Interviewer: What is the target, and where does the antibody sit on it?

Designer: It is a head decoration protein from Negativicutes. The starting antibody Fv covers its N-terminus, a short helix and its C-terminal tail. All structures and outcomes here are computed, and no experiment supports them.

Interviewer: The target sequence is MIRQTINGVQYDILLGGPETPVLTQNVMIASGENLKRGALMKKDTDKYSQVGTGDEAVAVLADDVDATSKDTMATVYIQGRFHREGLSVKSGDTVAAHEDELRKLGMYVTSIKK

The starting antibody is VH: QVQLVQSGAEVKKPGASVKVSCKASGYDFELYYMHWVRQAPGQGLEWMGETFPYTDYKTYNEKFKGKATMTRDTSTSTAYMELSSLRSEDTAVYYCTIDGNEEELTDYWGQGTLVTVSS VL: DIVMTQTPLSLSVTPGQPASISCRSSQSLVDDDGDTYLEWYLQKPGQSPKLLIYKASNRASGVPDRFSGSGSGTGFTLKISRVEAEDVGVYYCFQLLETPYTFGGGTKLEIK

This is the structural model for those sequences.
């Protein structure tokens, strides 16, 4: 199966292309979270944590964050194009379950398989 | 250089489970989709599903949801497929294969693993 | 699901003669960028499948130029200009446009 394109530039696992510009926001990550770039994020009152089944995804984590011990500021994307292969959710959930709600907010899910 | 080496043949009774392994080498395991393909004796090829090992993002052929579970261990560069509640219809050769790229212009397949389910 | 239909089921060819295998898909295999997500595989007796053609018409590395693929949309053809003894096996078309990815039923090539 031939699906990946290599053009002499490393592709980004998360960012899916410039057709929709990224927009960022600095947010508070709730204590107890230890997350990697690409985590789908929910907002609860004024703090963000990774989505699980039934949660509403509102942002994509832009950088790794260790909030294990305390609330920690981090950057999230609130608009852009993202490879589904670079997105993550809690155990038992799926990225597919959040794609429509992300699209309504200007976050479009594509595939690295182009 | 690129190599996919699968676990050996298995003989199982109906109702048992089996876990087939596919050990990868010679490329960056996390950055290429891996697929599982089955072939019943004397029959054609059937795509079962795919995994992107970096995030363990996966898509199953609906026919095999509940039957097959694809996992991987990035520390050993090994993909796994577990088949549960085995029936005689699950007798097949199971292949792992990875996506190629447009620079190499070729594919790589494991040697296949025969799973035989019989009373 | 996209259904892939191959014809013939088998063919027997005198060495040095041409062979042609057809594949039809139940819907177009052309994506939004204009690429055609159709592949051809050969499975030689006792071996794993091996890629021959990708994106309908491009030969994989090491595939002899006597193999050619053509077609777009829903109709595809694999041609072998002069069949050799090493070409014996089962040929499969395969779509990878959308999941579940699907193979055709296969075409067995024999030498007569």
């Amino acid at each position: 199966m031939i699906r990946q394109t290599i053009n002499g530039v490393q592709y980004d696992i998360l960012l899916g292309g410039p057709e929709t510009p990224v927009l960022t926001q600095n947010v508070m990550i709730a204590s107890g979270e230890n997350l990697k770039r690409g985590a789908l994020m929910k907002k609860d009152t004024d703090k963000y944590s990774q989505v699980g089944t039934g949660d509403e995804a509102v942002a994509v984590l832009a950088d790794d964050v260790d909030a294990t011990s305390k609330d920690t500021m981090a950057t999230v994307y609130i608009q852009g194009r993202f490879h589904r292969e670079g997105l993550s959710v809690k155990s038992g959930d799926t990225v597919a379950a959040h794609e429509d709600e992300l699209r309504k907010l200007g976050m479009y899910v594509t595939s690295i398989k182009k | 250089q690129v190599q996919l080496v699968q676990s050996g043949a298995e003989v199982k009774k109906p109702g048992a489970s089996v876990k087939v392994s596919c050990k990868a080498s010679g490329y960056d395991f996390e950055l290429y989709y891996m697929h599982w393909v089955r072939q019943a004796p004397g029959q054609g090829l059937e795509w079962m599903g795919e995994t992107f090992p970096y995030t363990d993002y996966k898509t199953y052929n609906e026919k095999f949801k509940g039957k097959a579970t694809m996992t991987r261990d990035t520390s050993t560069s090994t993909a796994y497929m577990e088949l549960s509640s085995l029936r005689s219809e699950d007798t097949a050769v199971y292949y792992c294969t990875i996506d190629g790229n447009e620079e190499e212009l070729t594919d790589y397949w494991g040697q296949g693993t025969l799973v035989t389910v019989s009373s | 699901d996209i259904v892939m239909t191959q014809t013939p089921l088998s063919l027997s060819v005198t060495p040095g003669q041409p062979a042609s295998i057809s594949c039809r898909s139940s819907q177009s295999l052309v994506d939004d960028d204009g690429d055609t997500y159709l592949e051809w595989y050969l499975q030689k007796p006792g071996q794993s499948p091996k890629l021959l053609i990708y994106k309908a018409s491009n030969r994989a590395s090491g595939v002899p130029d006597r193999f050619s693929g053509s077609g777009s949309g829903t109709g595809f053809t694999l041609k072998i200009s002069r069949v050799e003894a090493e070409d014996v096996g089962v040929y499969y078309c395969f779509q990878l446009l959308e999941t579940p990815y699907t193979f055709g039923g296969g075409t067995k090539l024999e030498i007569k």

Which residues meet?

Designer: I number each chain sequentially and label antibody residues heavy or light; the rest are the target's. Both chains surround Met1 and Arg3. Heavy-chain aromatics cover Glu85, and acidic side chains pair with Lys113 and Lys114.

Interviewer: What happens with heavy Tyr33→Trp and Glu103→Arg, plus light Tyr54→Phe and Leu96→Asn?

Designer: The mutant is predicted to bind worse, with no reliable pose. Heavy Tyr33 loses the hydroxyl suited to its hydrogen bond with Glu85, and light Leu96, which rests against Met1 and Arg3, turns polar. Either could matter.

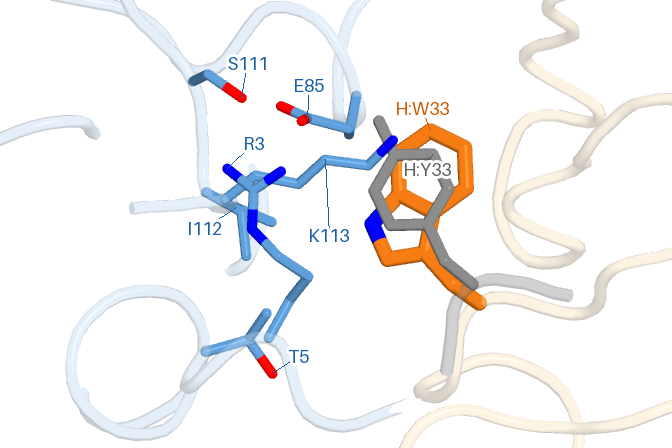
Heavy Tyr33→Trp near Arg3, Glu85 and Lys113, with the old side chain gray, the new one orange and target residues blue. These views use one predicted model apiece and draw its polar contacts as dashes; the text counts only contacts that most of the models share.

Interviewer: And heavy Glu102→Leu with light Leu97→Met?

Designer: Predicted binding is better, making this the best design so far. The mutated residues explain little: heavy Leu102 gives up faint contacts with Ile2 and Gln4, and light Met97 only grazes Arg3. Elsewhere, heavy Tyr33 gains a backbone hydrogen bond to Gln4 and packs against Ile112, while Arg3 loses its salt bridges to heavy Glu50 and Asp99.

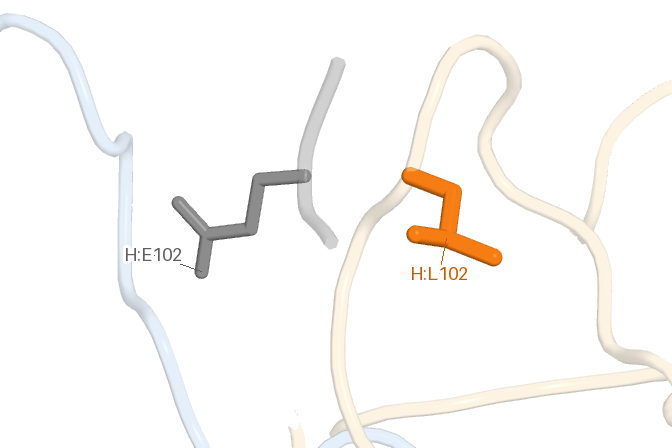
Heavy Glu102→Leu, with the old binder laid onto the new pose and no target residue close enough to draw.

Interviewer: From there, what about heavy Leu31→Glu, Tyr54→Lys and Asp99→Glu, with light Leu96→Val?

Designer: That is predicted to bind far worse, and its placement is uncertain. Heavy Leu31 and Tyr54 both cover Ile13, a hydrophobic surface that probably suits charges poorly. Heavy Asp99 and light Leu96 also change size where they fit against Met1 and Arg3.

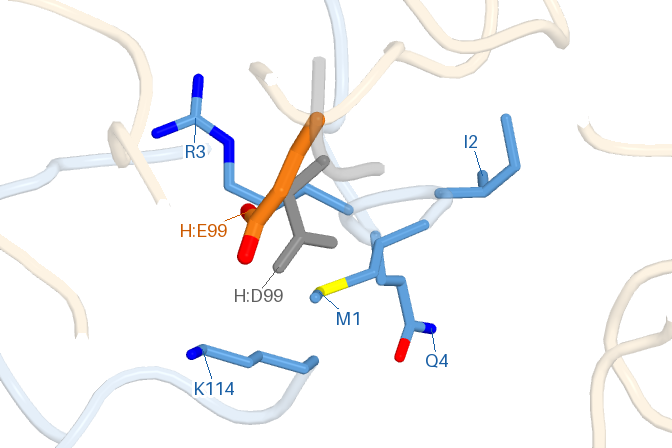
Heavy Asp99→Glu beside Met1, Ile2, Arg3 and Gln4.

Interviewer: How do heavy Tyr33→Ser and Tyr57→Lys fare?

Designer: Far worse in predicted binding, with no trustworthy pose. Both original rings lie against Glu85. Serine is probably too short to replace heavy Tyr33's packing and hydrogen bond there, and heavy Lys57 would bring positive charge near Arg84.

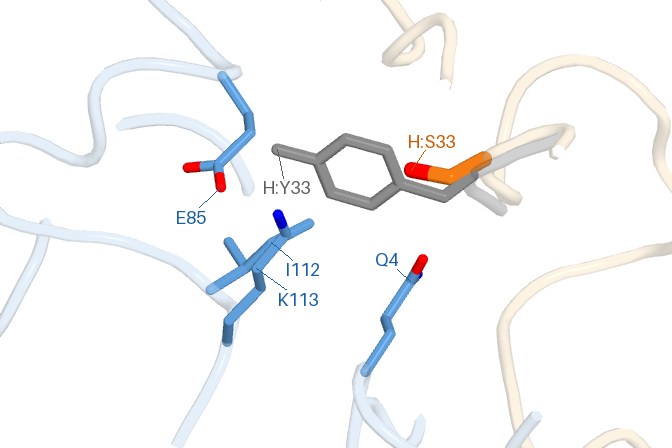
Heavy Tyr33→Ser laid onto the earlier pose, near Gln4, Glu85, Ile112 and Lys113.

Interviewer: Take heavy Glu30→Leu, Thr55→Asn and Leu105→Thr, with light Leu96→Gly.

Designer: This one is expected to bind worse. The pose shifts, and heavy Asn55 hydrogen-bonds to the backbone of Arg84, Glu85 and Leu87, where threonine bonds only to Glu85. But light Gly96 has no side chain to pack against the N-terminus, and heavy Leu31 and Tyr33 lose their bonds to Gln4. Those losses may outweigh the gains.

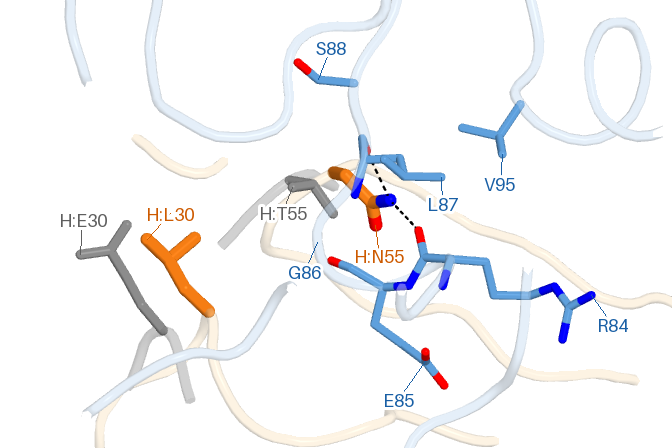
Heavy Thr55→Asn and Glu30→Leu, shown with Arg84, Glu85, Gly86 and Leu87.

Interviewer: What about heavy Tyr54→Thr with light Glu39→Gly?

Designer: Predicted binding is far worse, and no pose is convincing. Threonine offers Ile13 much less surface than a ring, while glycine removes the side chain that contacts Met1 and hydrogen-bonds to Ile2's backbone. Their effects can't be separated.

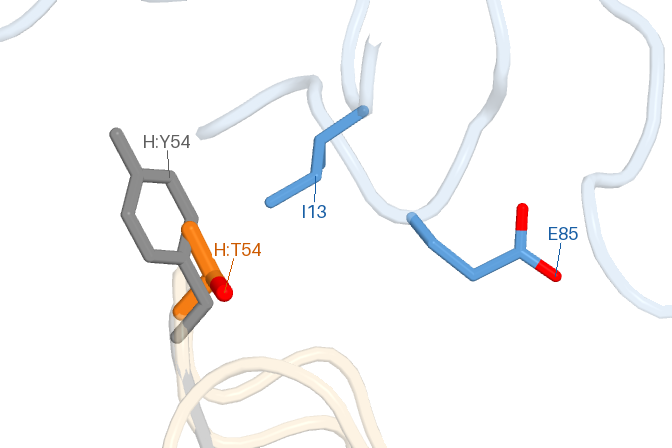
Heavy Tyr54→Thr near Ile13 and Glu85.

Interviewer: And heavy Tyr33→Gln with Phe52→Arg?

Designer: They are predicted to bind far worse, without a dependable pose. Both original rings press against Glu85 and Ile112. Arginine could in principle pair with Glu85, but I infer that this patch prefers flat aromatic surfaces to flexible polar ones.

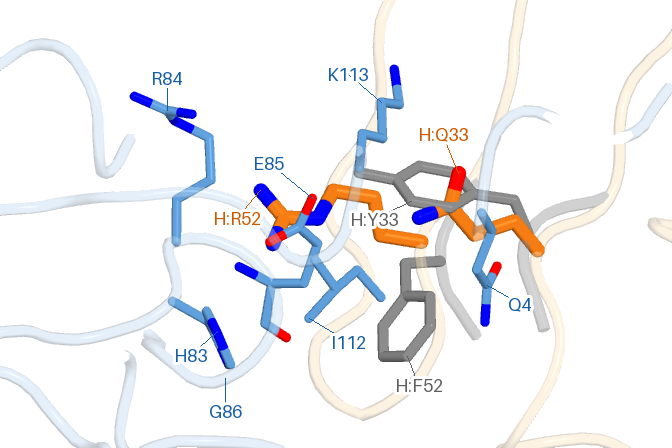
Heavy Tyr33→Gln and Phe52→Arg laid onto the earlier pose, near Glu85, Ile112 and Lys113.

Interviewer: Suppose heavy Thr55→Asn comes with light Asp31→Gln, Tyr37→Trp and Glu39→Tyr.

Designer: The prediction is far worse binding, with the placement unresolved. The light chain loses acidic groups near Lys114 and the N-terminus, and gains bulk where light Tyr37 meets Arg3. Charge or crowding could be responsible.

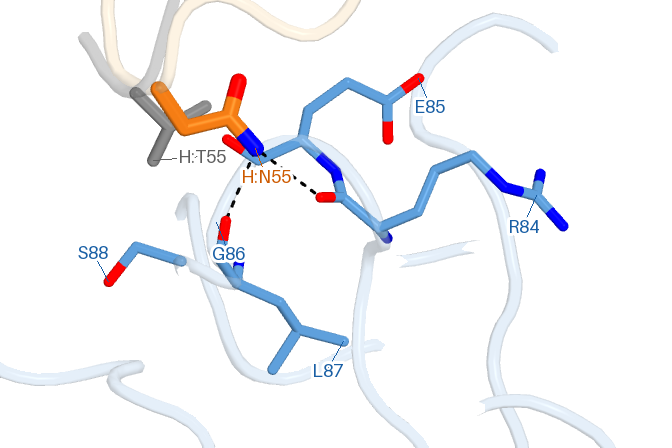
Heavy Thr55→Asn beside Arg84, Glu85, Gly86 and Leu87.

Interviewer: What do heavy Tyr32→Gln and Phe52→His do?

Designer: They make predicted binding worse. In a shifted pose, heavy His52 keeps Glu85 but trades Ile112 for Ile13, and heavy Gln32 brushes Tyr11 instead of Gln4 and Ile6. Heavy Tyr33 also leaves Ile112, suggesting that the more hydrophobic phenylalanine may help seat that patch.

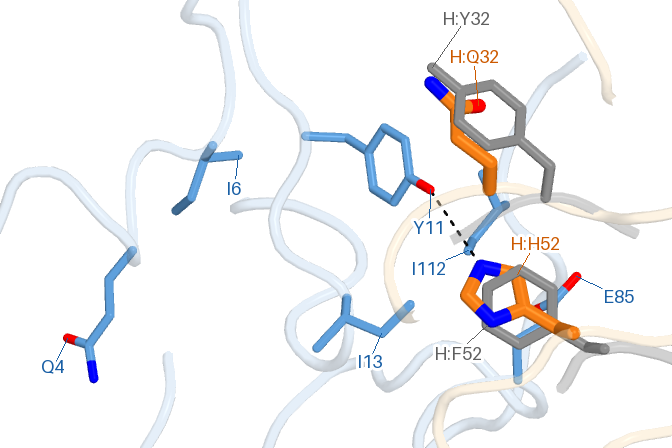
Heavy Phe52→His and Tyr32→Gln, with Gln4, Tyr11, Ile13, Glu85 and Ile112.

Interviewer: How about heavy Tyr33→Trp and Gly100→Gln, with light Asp33→Tyr and Tyr37→Glu?

Designer: The mutant is modelled as binding far worse and has no credible pose. Heavy Gly100 bonds backbone to backbone with Met1, where a side chain may not fit. Heavy Tyr33's hydroxyl goes again, as does light Tyr37's ring against Arg3.

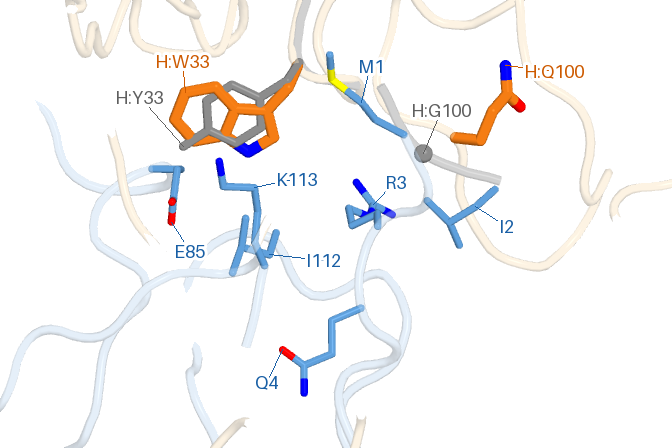
Heavy Tyr33→Trp and Gly100→Gln, with Met1, Gln4, Glu85 and Ile112.

Interviewer: And heavy Leu31→Trp, Tyr32→His and Asp99→Glu, with light Tyr101→Gln?

Designer: Far worse binding is predicted, again with no clear pose. Heavy Asp99 hydrogen-bonds to the backbone of Arg3 and Gln4, which a longer glutamate might overshoot. Tryptophan could also crowd Ile13, and light Tyr101's bond to Lys113 may be lost.

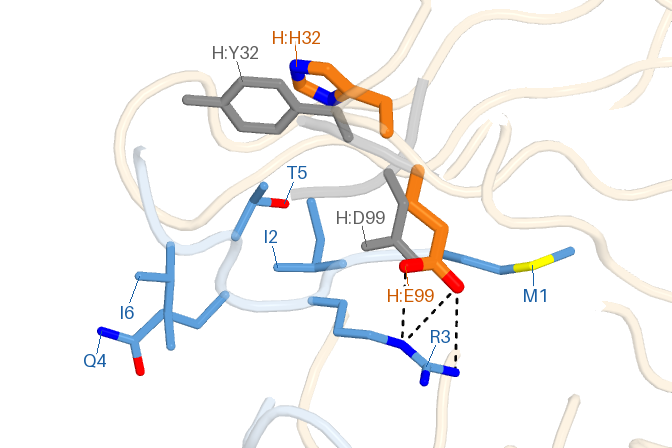
Heavy Asp99→Glu and Tyr32→His along Met1 through Ile6.

Interviewer: What comes of heavy Leu31→Val and Thr55→Leu, with light Phe94→Arg and Leu96→Pro?

Designer: They are expected to bind worse. The pose moves, though heavy Val31 still covers Ile13. Heavy Leu55 lies against Gly86 and Ser88, but its side chain cannot hydrogen-bond to Glu85's backbone as threonine does. Both light-chain positions let go of Met1 and find no steady replacement.

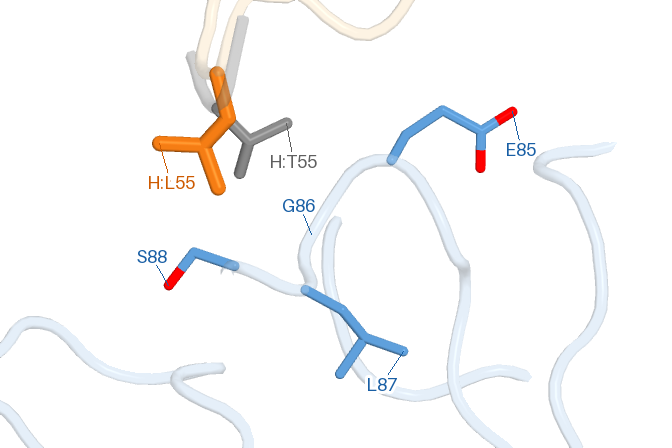
Heavy Thr55→Leu beside Glu85, Gly86, Leu87 and Ser88.

Interviewer: Consider heavy Leu31→Phe, His35→Tyr, Phe52→Thr and Tyr54→Asn.

Designer: Predicted binding is far worse, and the pose is indeterminate. Small polar residues replace the rings against Ile112 and Ile13, plausibly leaving those hydrophobic surfaces poorly covered. Heavy Tyr35 would also add bulk beside Met1.

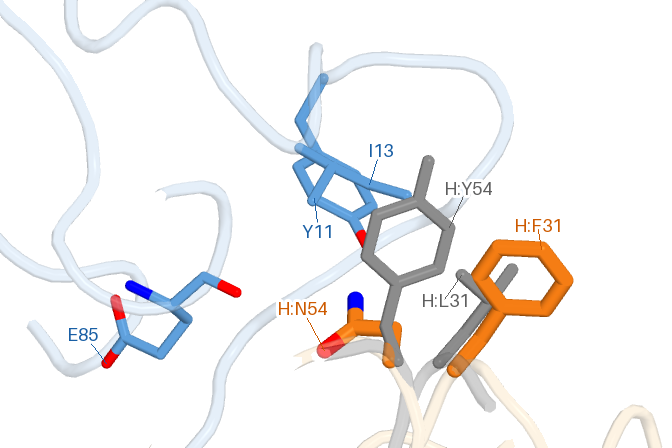
Heavy Leu31→Phe and Tyr54→Asn laid onto the earlier pose, near Tyr11, Ile13 and Glu85.

Interviewer: What about heavy Thr55→Ser, Asn101→Asp, Leu102→Glu and Asp107→Asn?

Designer: This mutant is predicted to bind better and becomes the best design so far. Heavy Ser55 keeps the hydrogen bond to Glu85's backbone. The restored heavy Glu102 now rests against Gln4 and hydrogen-bonds to Thr5, where leucine has no steady contact, so its value seems to depend on its surroundings. Heavy Asp101 and Asn107 only skim the N-terminal stretch, while heavy Tyr54 gains bonds to Lys36 and Arg37. No single mutation can take the credit.

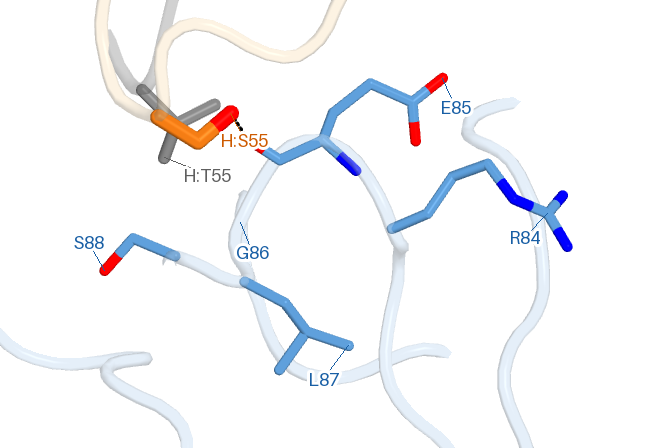
Heavy Thr55→Ser beside Arg84, Glu85, Gly86 and Leu87.

Interviewer: Building on that, heavy Ser55→Tyr with light Glu39→Tyr?

Designer: Better binding is predicted, and both are kept. Heavy Tyr55 gives up the bond to Glu85 but spreads across Gly86, Leu87 and Ser88, and is long enough to hydrogen-bond to Arg37's backbone. Light Tyr39 loses glutamate's contacts with Met1 and Ile2. The pose shifts, bringing heavy Tyr33, light Lys55 and light Leu96 onto Lys114. Light Glu39→Tyr also appears in a mutant predicted to bind far worse, so context probably matters.

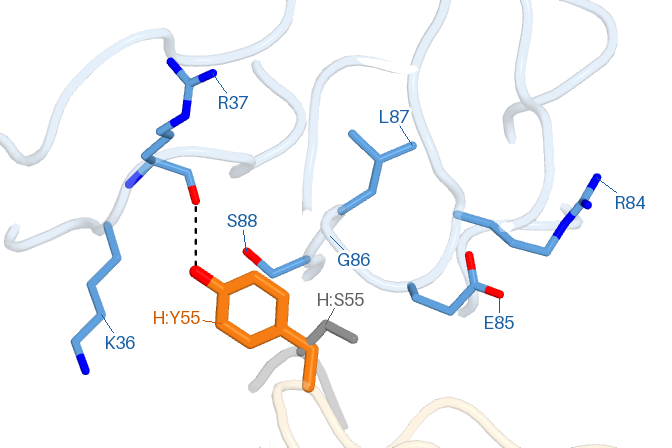
Heavy Ser55→Tyr with Arg37, Gly86, Leu87 and Ser88.

Interviewer: Which design is best overall?

Designer: That last one, predicted to bind far better than the start, though confidence in its interface is moderate. It carries heavy Thr55→Tyr, Asn101→Asp and Asp107→Asn, with light Glu39→Tyr and Leu97→Met.

Its sequence is VH: QVQLVQSGAEVKKPGASVKVSCKASGYDFELYYMHWVRQAPGQGLEWMGETFPYYDYKTYNEKFKGKATMTRDTSTSTAYMELSSLRSEDTAVYYCTIDGDEEELTNYWGQGTLVTVSS VL: DIVMTQTPLSLSVTPGQPASISCRSSQSLVDDDGDTYLYWYLQKPGQSPKLLIYKASNRASGVPDRFSGSGSGTGFTLKISRVEAEDVGVYYCFQLMETPYTFGGGTKLEIK

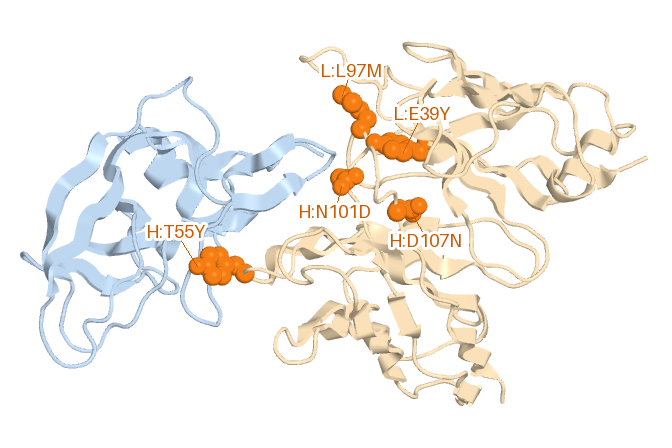
The final complex, with the target pale blue, the binder pale orange and side chains that differ from the start as orange spheres.

Interviewer: So what does this target want from a binder?

Designer: The predictions favor aromatic cover around Glu85, from heavy Tyr33, Phe52 and Tyr57, with heavy Tyr33 adding a hydrogen bond. They favor hydrophobic surface against Ile13, from heavy Leu31 and Tyr54, and a long ring with a polar tip at heavy position 55, reaching Arg37.

The basic tail suits acidic partners: light Asp31, Asp33 and Asp35 pair with Lys113, while heavy Glu50 pairs with Lys114, supported by light Tyr37, Leu96 and Tyr101. The early grip on Met1 and Arg3 is absent from the final pose.

The predictions argue against replacing heavy Tyr33, putting polar or charged residues at heavy positions 52 and 54, or swapping out light Leu96. Since mutations always come in groups, each of those warnings is an inference.